Researcher: The target is a DUF3768 domain-containing protein from Alphaproteobacteria: MSPRLTIAELNDNFRKAFAPGTVVATRGVMALPEKVRERIVRKVRSFDDFTPDNDPHGEHDFGMIRDPDAGNIFWKIDYYDLDCEMGSPDPSDAAVTRRVLTIMLASEY

The starting binder is a nanobody, numbered sequentially rather than by an antibody scheme: EVQLVESGGRLVRTGGSLRLSCAASGRTSGITIMGWFRQAPGKEREVVAAISISSGSKWHADFVKGRFTISRDNAKNTVYLQMNSLKPEDTAVYYCAAERDIDVYDTERYWGQGTQVTVSS

Structure prediction before any mutation:
Amino acid sequence: MSPRLTIAELNDNFRKAFAPGTVVATRGVMALPEKVRERIVRKVRSFDDFTPDNDPHGEHDFGMIRDPDAGNIFWKIDYYDLDCEMGSPDPSDAAVTRRVLTIMLASEY
Amino acid sequence: EVQLVESGGRLVRTGGSLRLSCAASGRTSGITIMGWFRQAPGKEREVVAAISISSGSKWHADFVKGRFTISRDNAKNTVYLQMNSLKPEDTAVYYCAAERDIDVYDTERYWGQGTQVTVSS
Repeated sequence: MSPRLTIAELNDNFRKAFAPGTVVATRGVMALPEKVRERIVRKVRSFDDFTPDNDPHGEHDFGMIRDPDAGNIFWKIDYYDLDCEMGSPDPSDAAVTRRVLTIMLASEY
Repeated sequence: EVQLVESGGRLVRTGGSLRLSCAASGRTSGITIMGWFRQAPGKEREVVAAISISSGSKWHADFVKGRFTISRDNAKNTVYLQMNSLKPEDTAVYYCAAERDIDVYDTERYWGQGTQVTVSS
């Protein structure tokens, strides 16, 4: 029997590949120059600053990156059911979970 | 639809401590992130700390690292900011914010009215 991937491993794989799942950029992120947005995407994909203090449950589902032009940017992963109507019945089971990565500006106001 | 009420701001001396609270009410299902921002006179609002409501994952700005700690109590729909080793440059109005997912593609941010923190030398 093969070990199942953890929630953190599923989240890391999704964040790095932007698949499987849905990636959403908010209006503020989409308004940025393309090169700024590409830098932000690279930093989200390569994000690894998880510690017991900032990620106490080890999910790898939330972080903040910084860009010299765009400022602070949140990213988060949410777990939906396959129809995206409700929360996932089991976030550790990729077969019943749709992951959604959202990238948004902290200053988006 | 979502109301955020901050409390706990007051005058304290340099080196002092203070705890801010932010209680969320109304349509709180769908809130995914809560955070603290601050705005000093003549400056732009800046993010201080943020926390994921579902996982407890958190972030703190470098200028407060080691001094401020964000935390949550999901049973009370409340987040806190523990502020230690306060400095005069921490003087600002502190605002609570919440991100609420409307659906998969859309999120909406809500703000409290703010609470004044004043740090005297």

Where do they meet?

Modeller: Mostly on the target's strands, where hydrophobic F62, M64, F74 and M104 lie near charged K76 and D78. The binder's CDR2 meets an acidic target loop carrying D55, E59 and D61, while CDR3 reaches target Y80 and the terminal Y109. All structures and outcomes here are computed, so experiments might disagree.

Researcher: Which binds more tightly, the starting design or a mutant with S52R, D101I and Y105M?

Modeller: The starting design, by a wide predicted margin. Binder R52 gains salt bridges to target D61 and D78, and M105 rests against target V24. But I101 gives up the salt bridge to target K76 and the hydrogen bond to Y80, which may outweigh those gains.

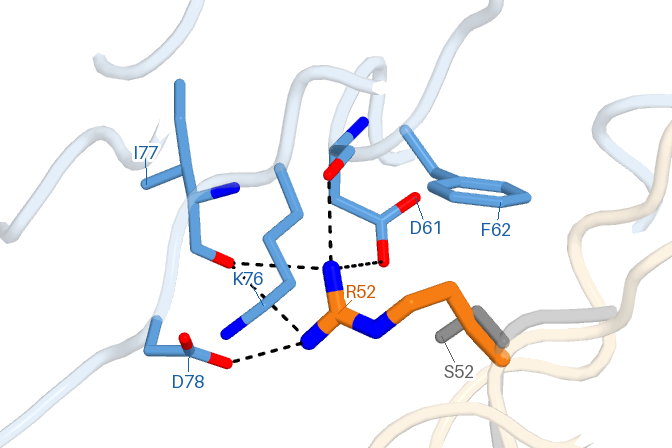
S52R near target D61, K76 and D78, with the old side chain gray, the new one orange and target residues blue. Each close-up shows one of several predicted models, with close polar atoms joined by dashes; only those that persist from model to model count as bonds in the text.

Researcher: I'm considering ordering V104P with R109M. Does it bind better or worse?

Modeller: Much worse, as modelled. Proline keeps valine's contacts with target Y80, C84 and V100. Methionine still touches target Y109 but loses arginine's hydrogen bonds to it and to the backbone of L105 and A106, the likelier cost.

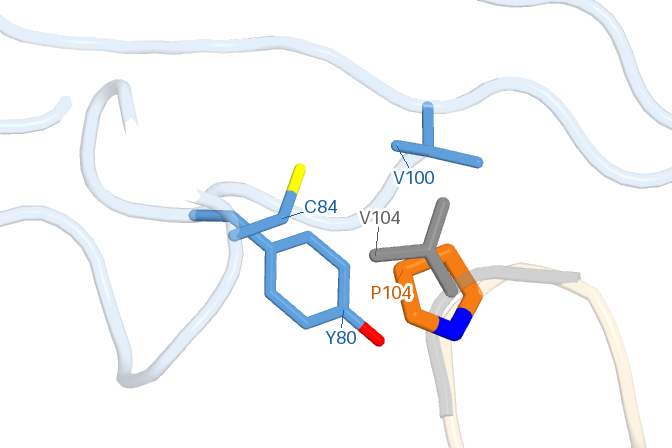
V104P beside target Y80, C84 and V100.

Researcher: Tell me plainly whether I33F, D101F and V104W together help or harm.

Modeller: They harm predicted binding badly. No reliable pose emerges, so the new contacts are unknown. Three bulky aromatics may crowd a surface that accommodates the smaller originals.

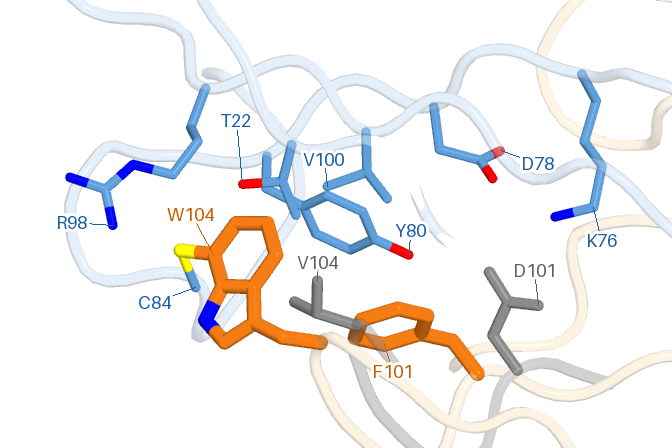
V104W and D101F with target K76, D78, Y80 and V100.

Researcher: Is S54R with K58A better, worse or the same?

Modeller: Better in the predictions, so it becomes the incumbent, the design to beat. In CDR2, serine 54 only grazes target D61, whereas arginine forms salt bridges with E59 and D61, bonds to the I77 backbone and lies against Y79. A long, positive side chain plausibly suits this acidic patch, though the two mutations aren't separated. Binder A58 keeps the backbone hydrogen bond with target N54, which needs no side chain.

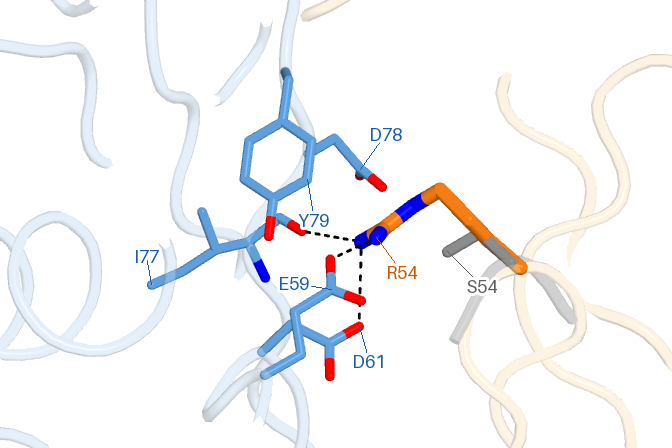
S54R among target E59, D61, I77 and Y79.

Researcher: Is adding E99L and R109V a gain or a loss?

Modeller: A predicted loss. Leucine adds target F74 to its contact with M104, but valine cannot replace arginine's hydrogen bonds to the target's C-terminal backbone. That again suggests binder R109 matters.

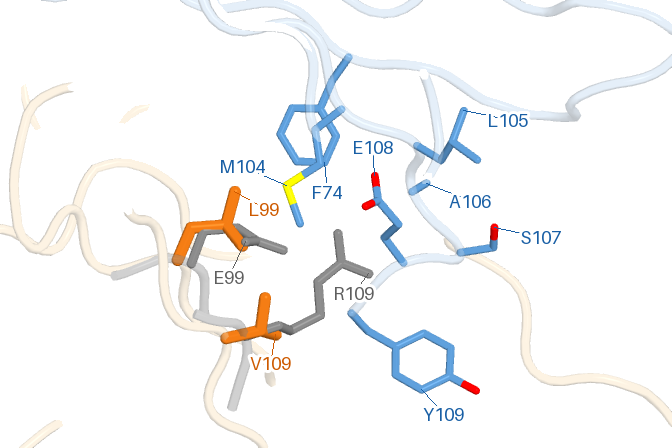
R109V and E99L near target F74, M104 and Y109.

Researcher: Which binds more tightly, the incumbent or its I33L, V104P, R109V mutant?

Modeller: The incumbent is expected to, by far. In CDR1, L33 trades target K76 and M104 for F74 and Y109, while P104 keeps valine's partners. The hydrogen bonds from binder R109 disappear again.

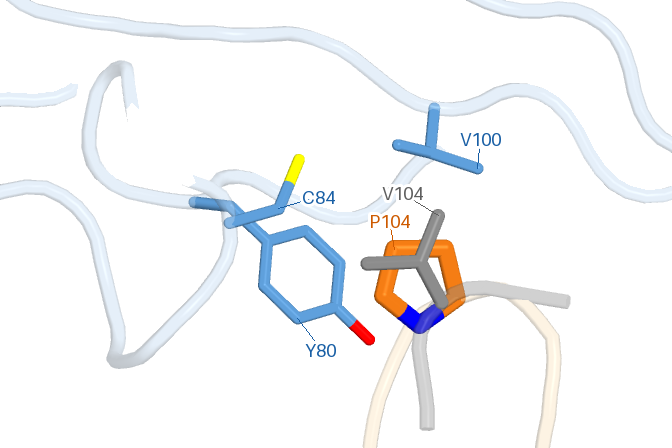
V104P with target Y80, C84 and V100.

Researcher: Would ordering just I33L and V104P give better or worse binding?

Modeller: Worse; predicted binding drops, though less steeply, which implicates R109V in the previous mutant. Here L33 exchanges target K76 for F74, and P104 loses target V100. Either could contribute.

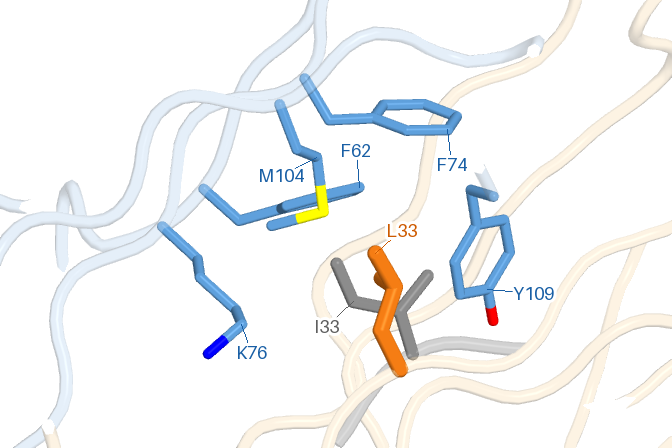
I33L amid target F62, F74, K76 and M104.

Researcher: Do T32Q, R54Y and Y105F help or harm?

Modeller: They do severe harm in the model, which cannot place this mutant with confidence. Tyrosine lacks the charge that binder R54 offers target E59 and D61, but the blame cannot be assigned.

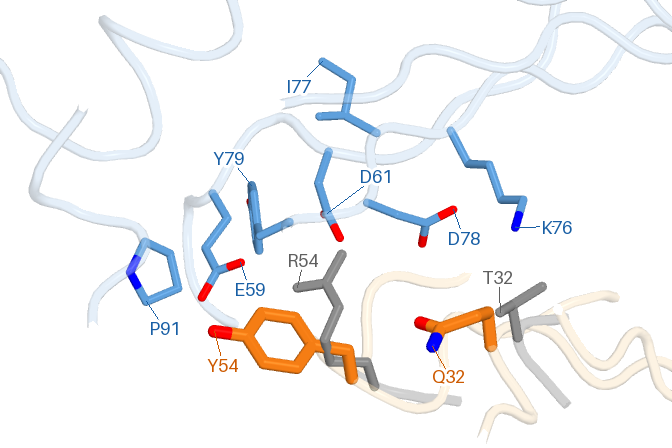
R54Y and T32Q with target E59, D61, K76 and Y79.

Researcher: Is the I33L, S52M, V104P mutant better, worse or the same?

Modeller: About the same, as computed, so the incumbent stays. Methionine retains serine's contact with target F62 and also reaches K76. Since I33L and V104P lose ground without it, S52M appears to compensate, perhaps by lying along the lysine's hydrocarbon stem.

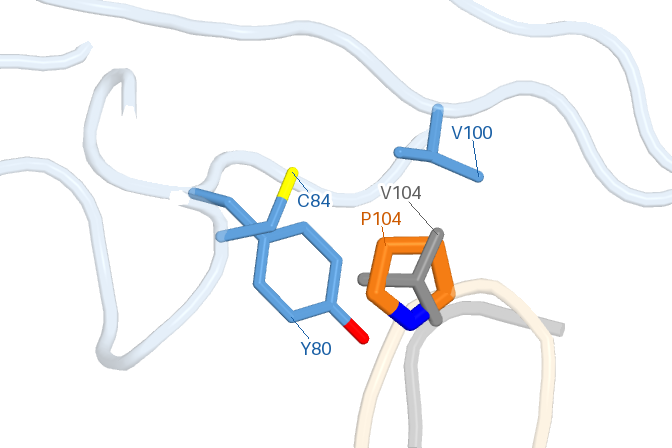
V104P next to target Y80, C84 and V100.

Researcher: Is I51Y with D101L a gain or a loss?

Modeller: A large predicted loss, with no dependable pose. Binder I51 hardly meets target F62, so tyrosine might disturb the nanobody itself, while leucine removes the charge that pairs with target K76.

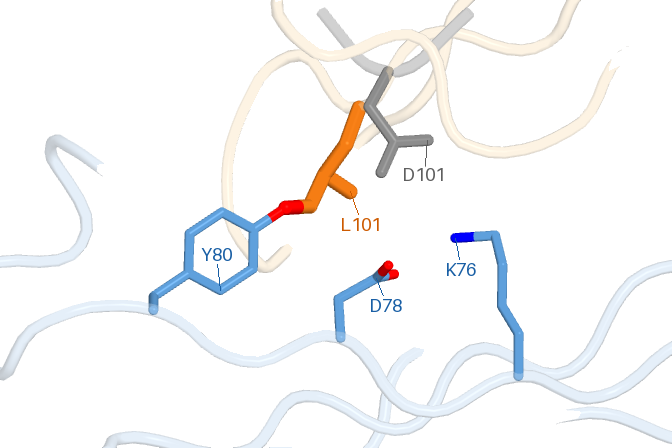
D101L with target K76, D78 and Y80.

Researcher: Compare S52Y plus S55K with the incumbent. Which binds more tightly?

Modeller: The incumbent is strongly favored in the predictions. Tyrosine adds hydrogen bonds to target I77 and D78, and lysine swaps serine's bond to target D61 for contacts with H57 and a salt bridge to E59. Binder R54 loses its bond to target I77, but the contacts don't explain so large a fall.

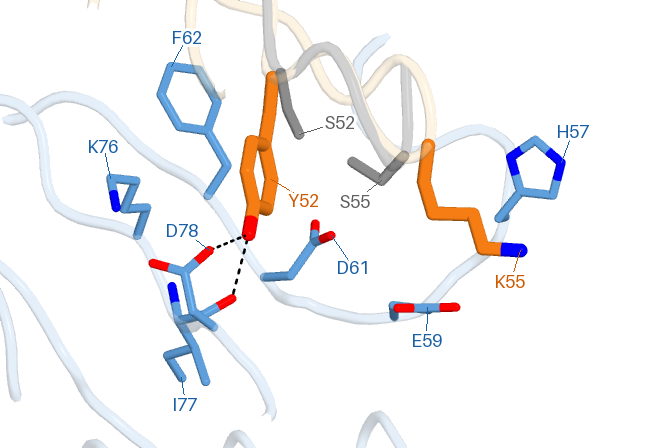
S52Y and S55K near target H57, E59, D61 and D78.

Researcher: Suppose I order S52M, D101N and T107R together. Better or worse?

Modeller: Better; modelled binding improves, and all three carry forward. M52 again spans target F62 and K76. N101 surrenders the salt bridge to target K76 but hydrogen-bonds to D78 and Y80, plausibly relieving aspartate's repulsion from D78. Binder position 107 scarcely reaches target T26 before or after. No one mutation can take the credit.

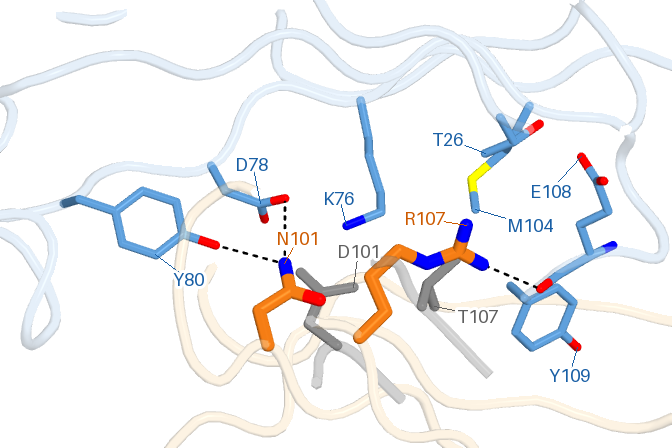
D101N and T107R with target T26, K76, D78 and Y80.

Researcher: Does adding G35D and Y105R help or harm?

Modeller: It harms computed binding greatly. Binder Y105 covers target T22 and V24, whereas arginine finds no stable partner. D35 presses against target Y109, possibly burying a charge where glycine leaves room, and binder W36 loses its backbone hydrogen bond to that tyrosine.

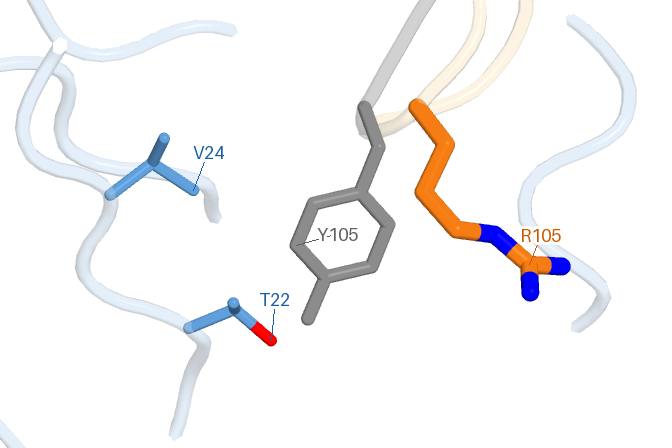
Y105R near target T22 and V24.

Researcher: Is E99L with V104P better, worse or the same?

Modeller: Better, by prediction, making this the new incumbent. Leucine exchanges a salt bridge with target K76 for hydrophobic contact with M104 and Y109. Proline touches target Y80 instead of T22, keeping C84 and V100, and binder D103 gains a backbone hydrogen bond to target Y80. Proline may steady CDR3. Both mutations also occur in losing mutants, so their company seems to matter.

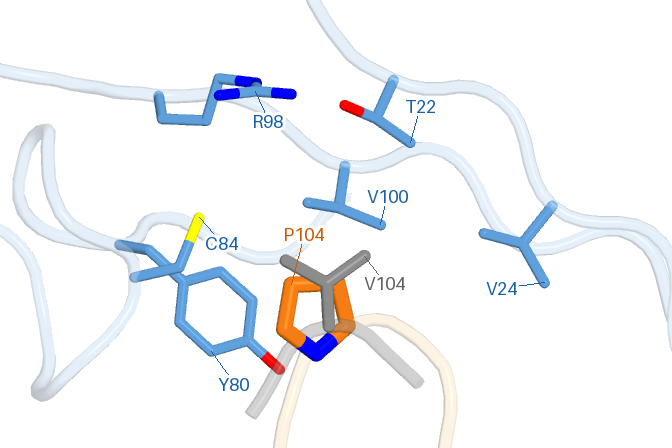
V104P among target T22, Y80, C84 and V100.

Researcher: Are S57R and N101F a gain or a loss?

Modeller: A heavy loss, as modelled. R57 reaches the target backbone at D49, N54 and F62 but forfeits serine's hydrogen bonds to D55 and D61, and binder A58 loses its backbone pairing with target N54. F101 replaces hydrogen bonds to target D78 and Y80 with packing. The smaller polar residues apparently fit better.

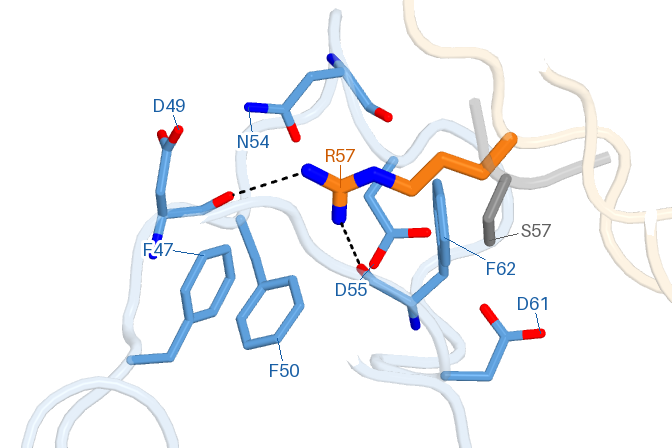
S57R near target D49, N54, D55 and D61.

Researcher: Which binds more tightly, the incumbent or the M52E, D103I, R109Y mutant?

Modeller: The incumbent, with a large predicted lead. E52 pairs with target K76 but sits near the like charges of D61 and D78. I103 loses the backbone bond to target Y80, and the binder's new tyrosine loses arginine's bonds to the backbone of target S107, E108 and Y109.

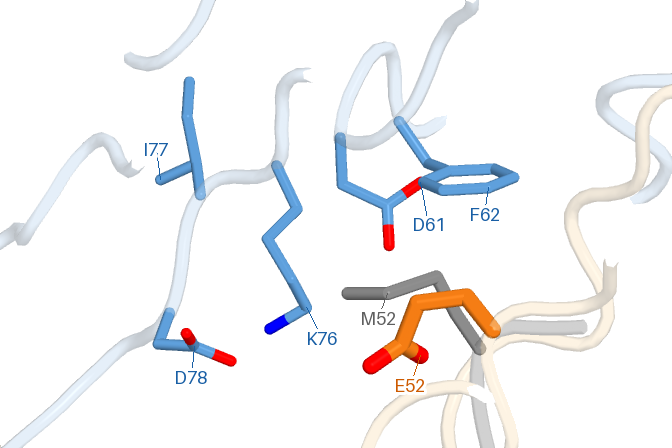
M52E beside target D61, K76 and D78.

Researcher: If I order R54K with L99Y, is binding better or worse?

Modeller: Worse; it is expected to drop. Lysine keeps the charge but loses arginine's hold on target E59 and Y79, suggesting charge alone is insufficient. Y99 adds contact with target K76, while binder I33 loses target F62 and F74, and binder N101 its bond to target D78.

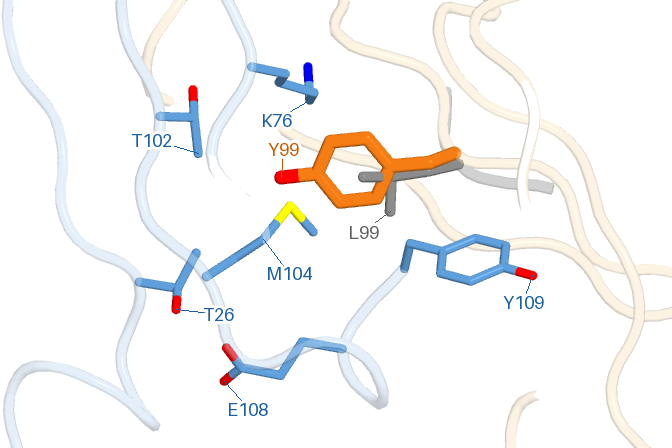
L99Y with target K76, M104 and Y109.

Researcher: Which design is best overall?

Modeller: The one carrying S52M, S54R, K58A, E99L, D101N, V104P and T107R. It is predicted to bind far better than the start, with a confidently modelled interface: EVQLVESGGRLVRTGGSLRLSCAASGRTSGITIMGWFRQAPGKEREVVAAIMIRSGSAWHADFVKGRFTISRDNAKNTVYLQMNSLKPEDTAVYYCAALRNIDPYDRERYWGQGTQVTVSS

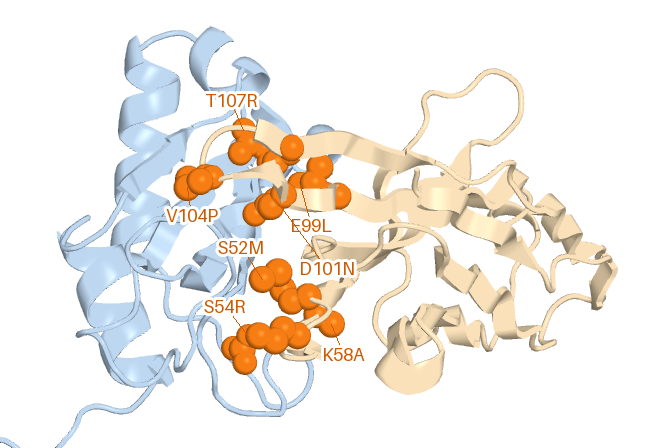
The final complex, with the target pale blue, the binder pale orange and side chains that differ from the start as orange spheres.

Researcher: What does this target want from a binder?

Modeller: The predictions favor a hydrophobic centre ringed by well-placed polar groups. Binder I33, M52, W59 and L99 cover target F62, F74, M104 and Y109 between them. Binder P104 sits against target Y80, C84 and V100, and binder Y105 against target T22 and V24. For the acidic loop, they favor arginine at binder position 54 and small hydrogen-bonding serines at 55 and 57. Neutral, polar N101 suits target D78 and Y80, while binder R109 holds the target's C-terminal backbone.

They disfavor replacing binder R54 or R109, putting hydrophobic residues at 101, placing charged or aromatic ones at 52, and introducing charge at 35 or 105. Since mutations come in groups, these preferences are inferences, and extra contacts alone do not ensure better predicted binding.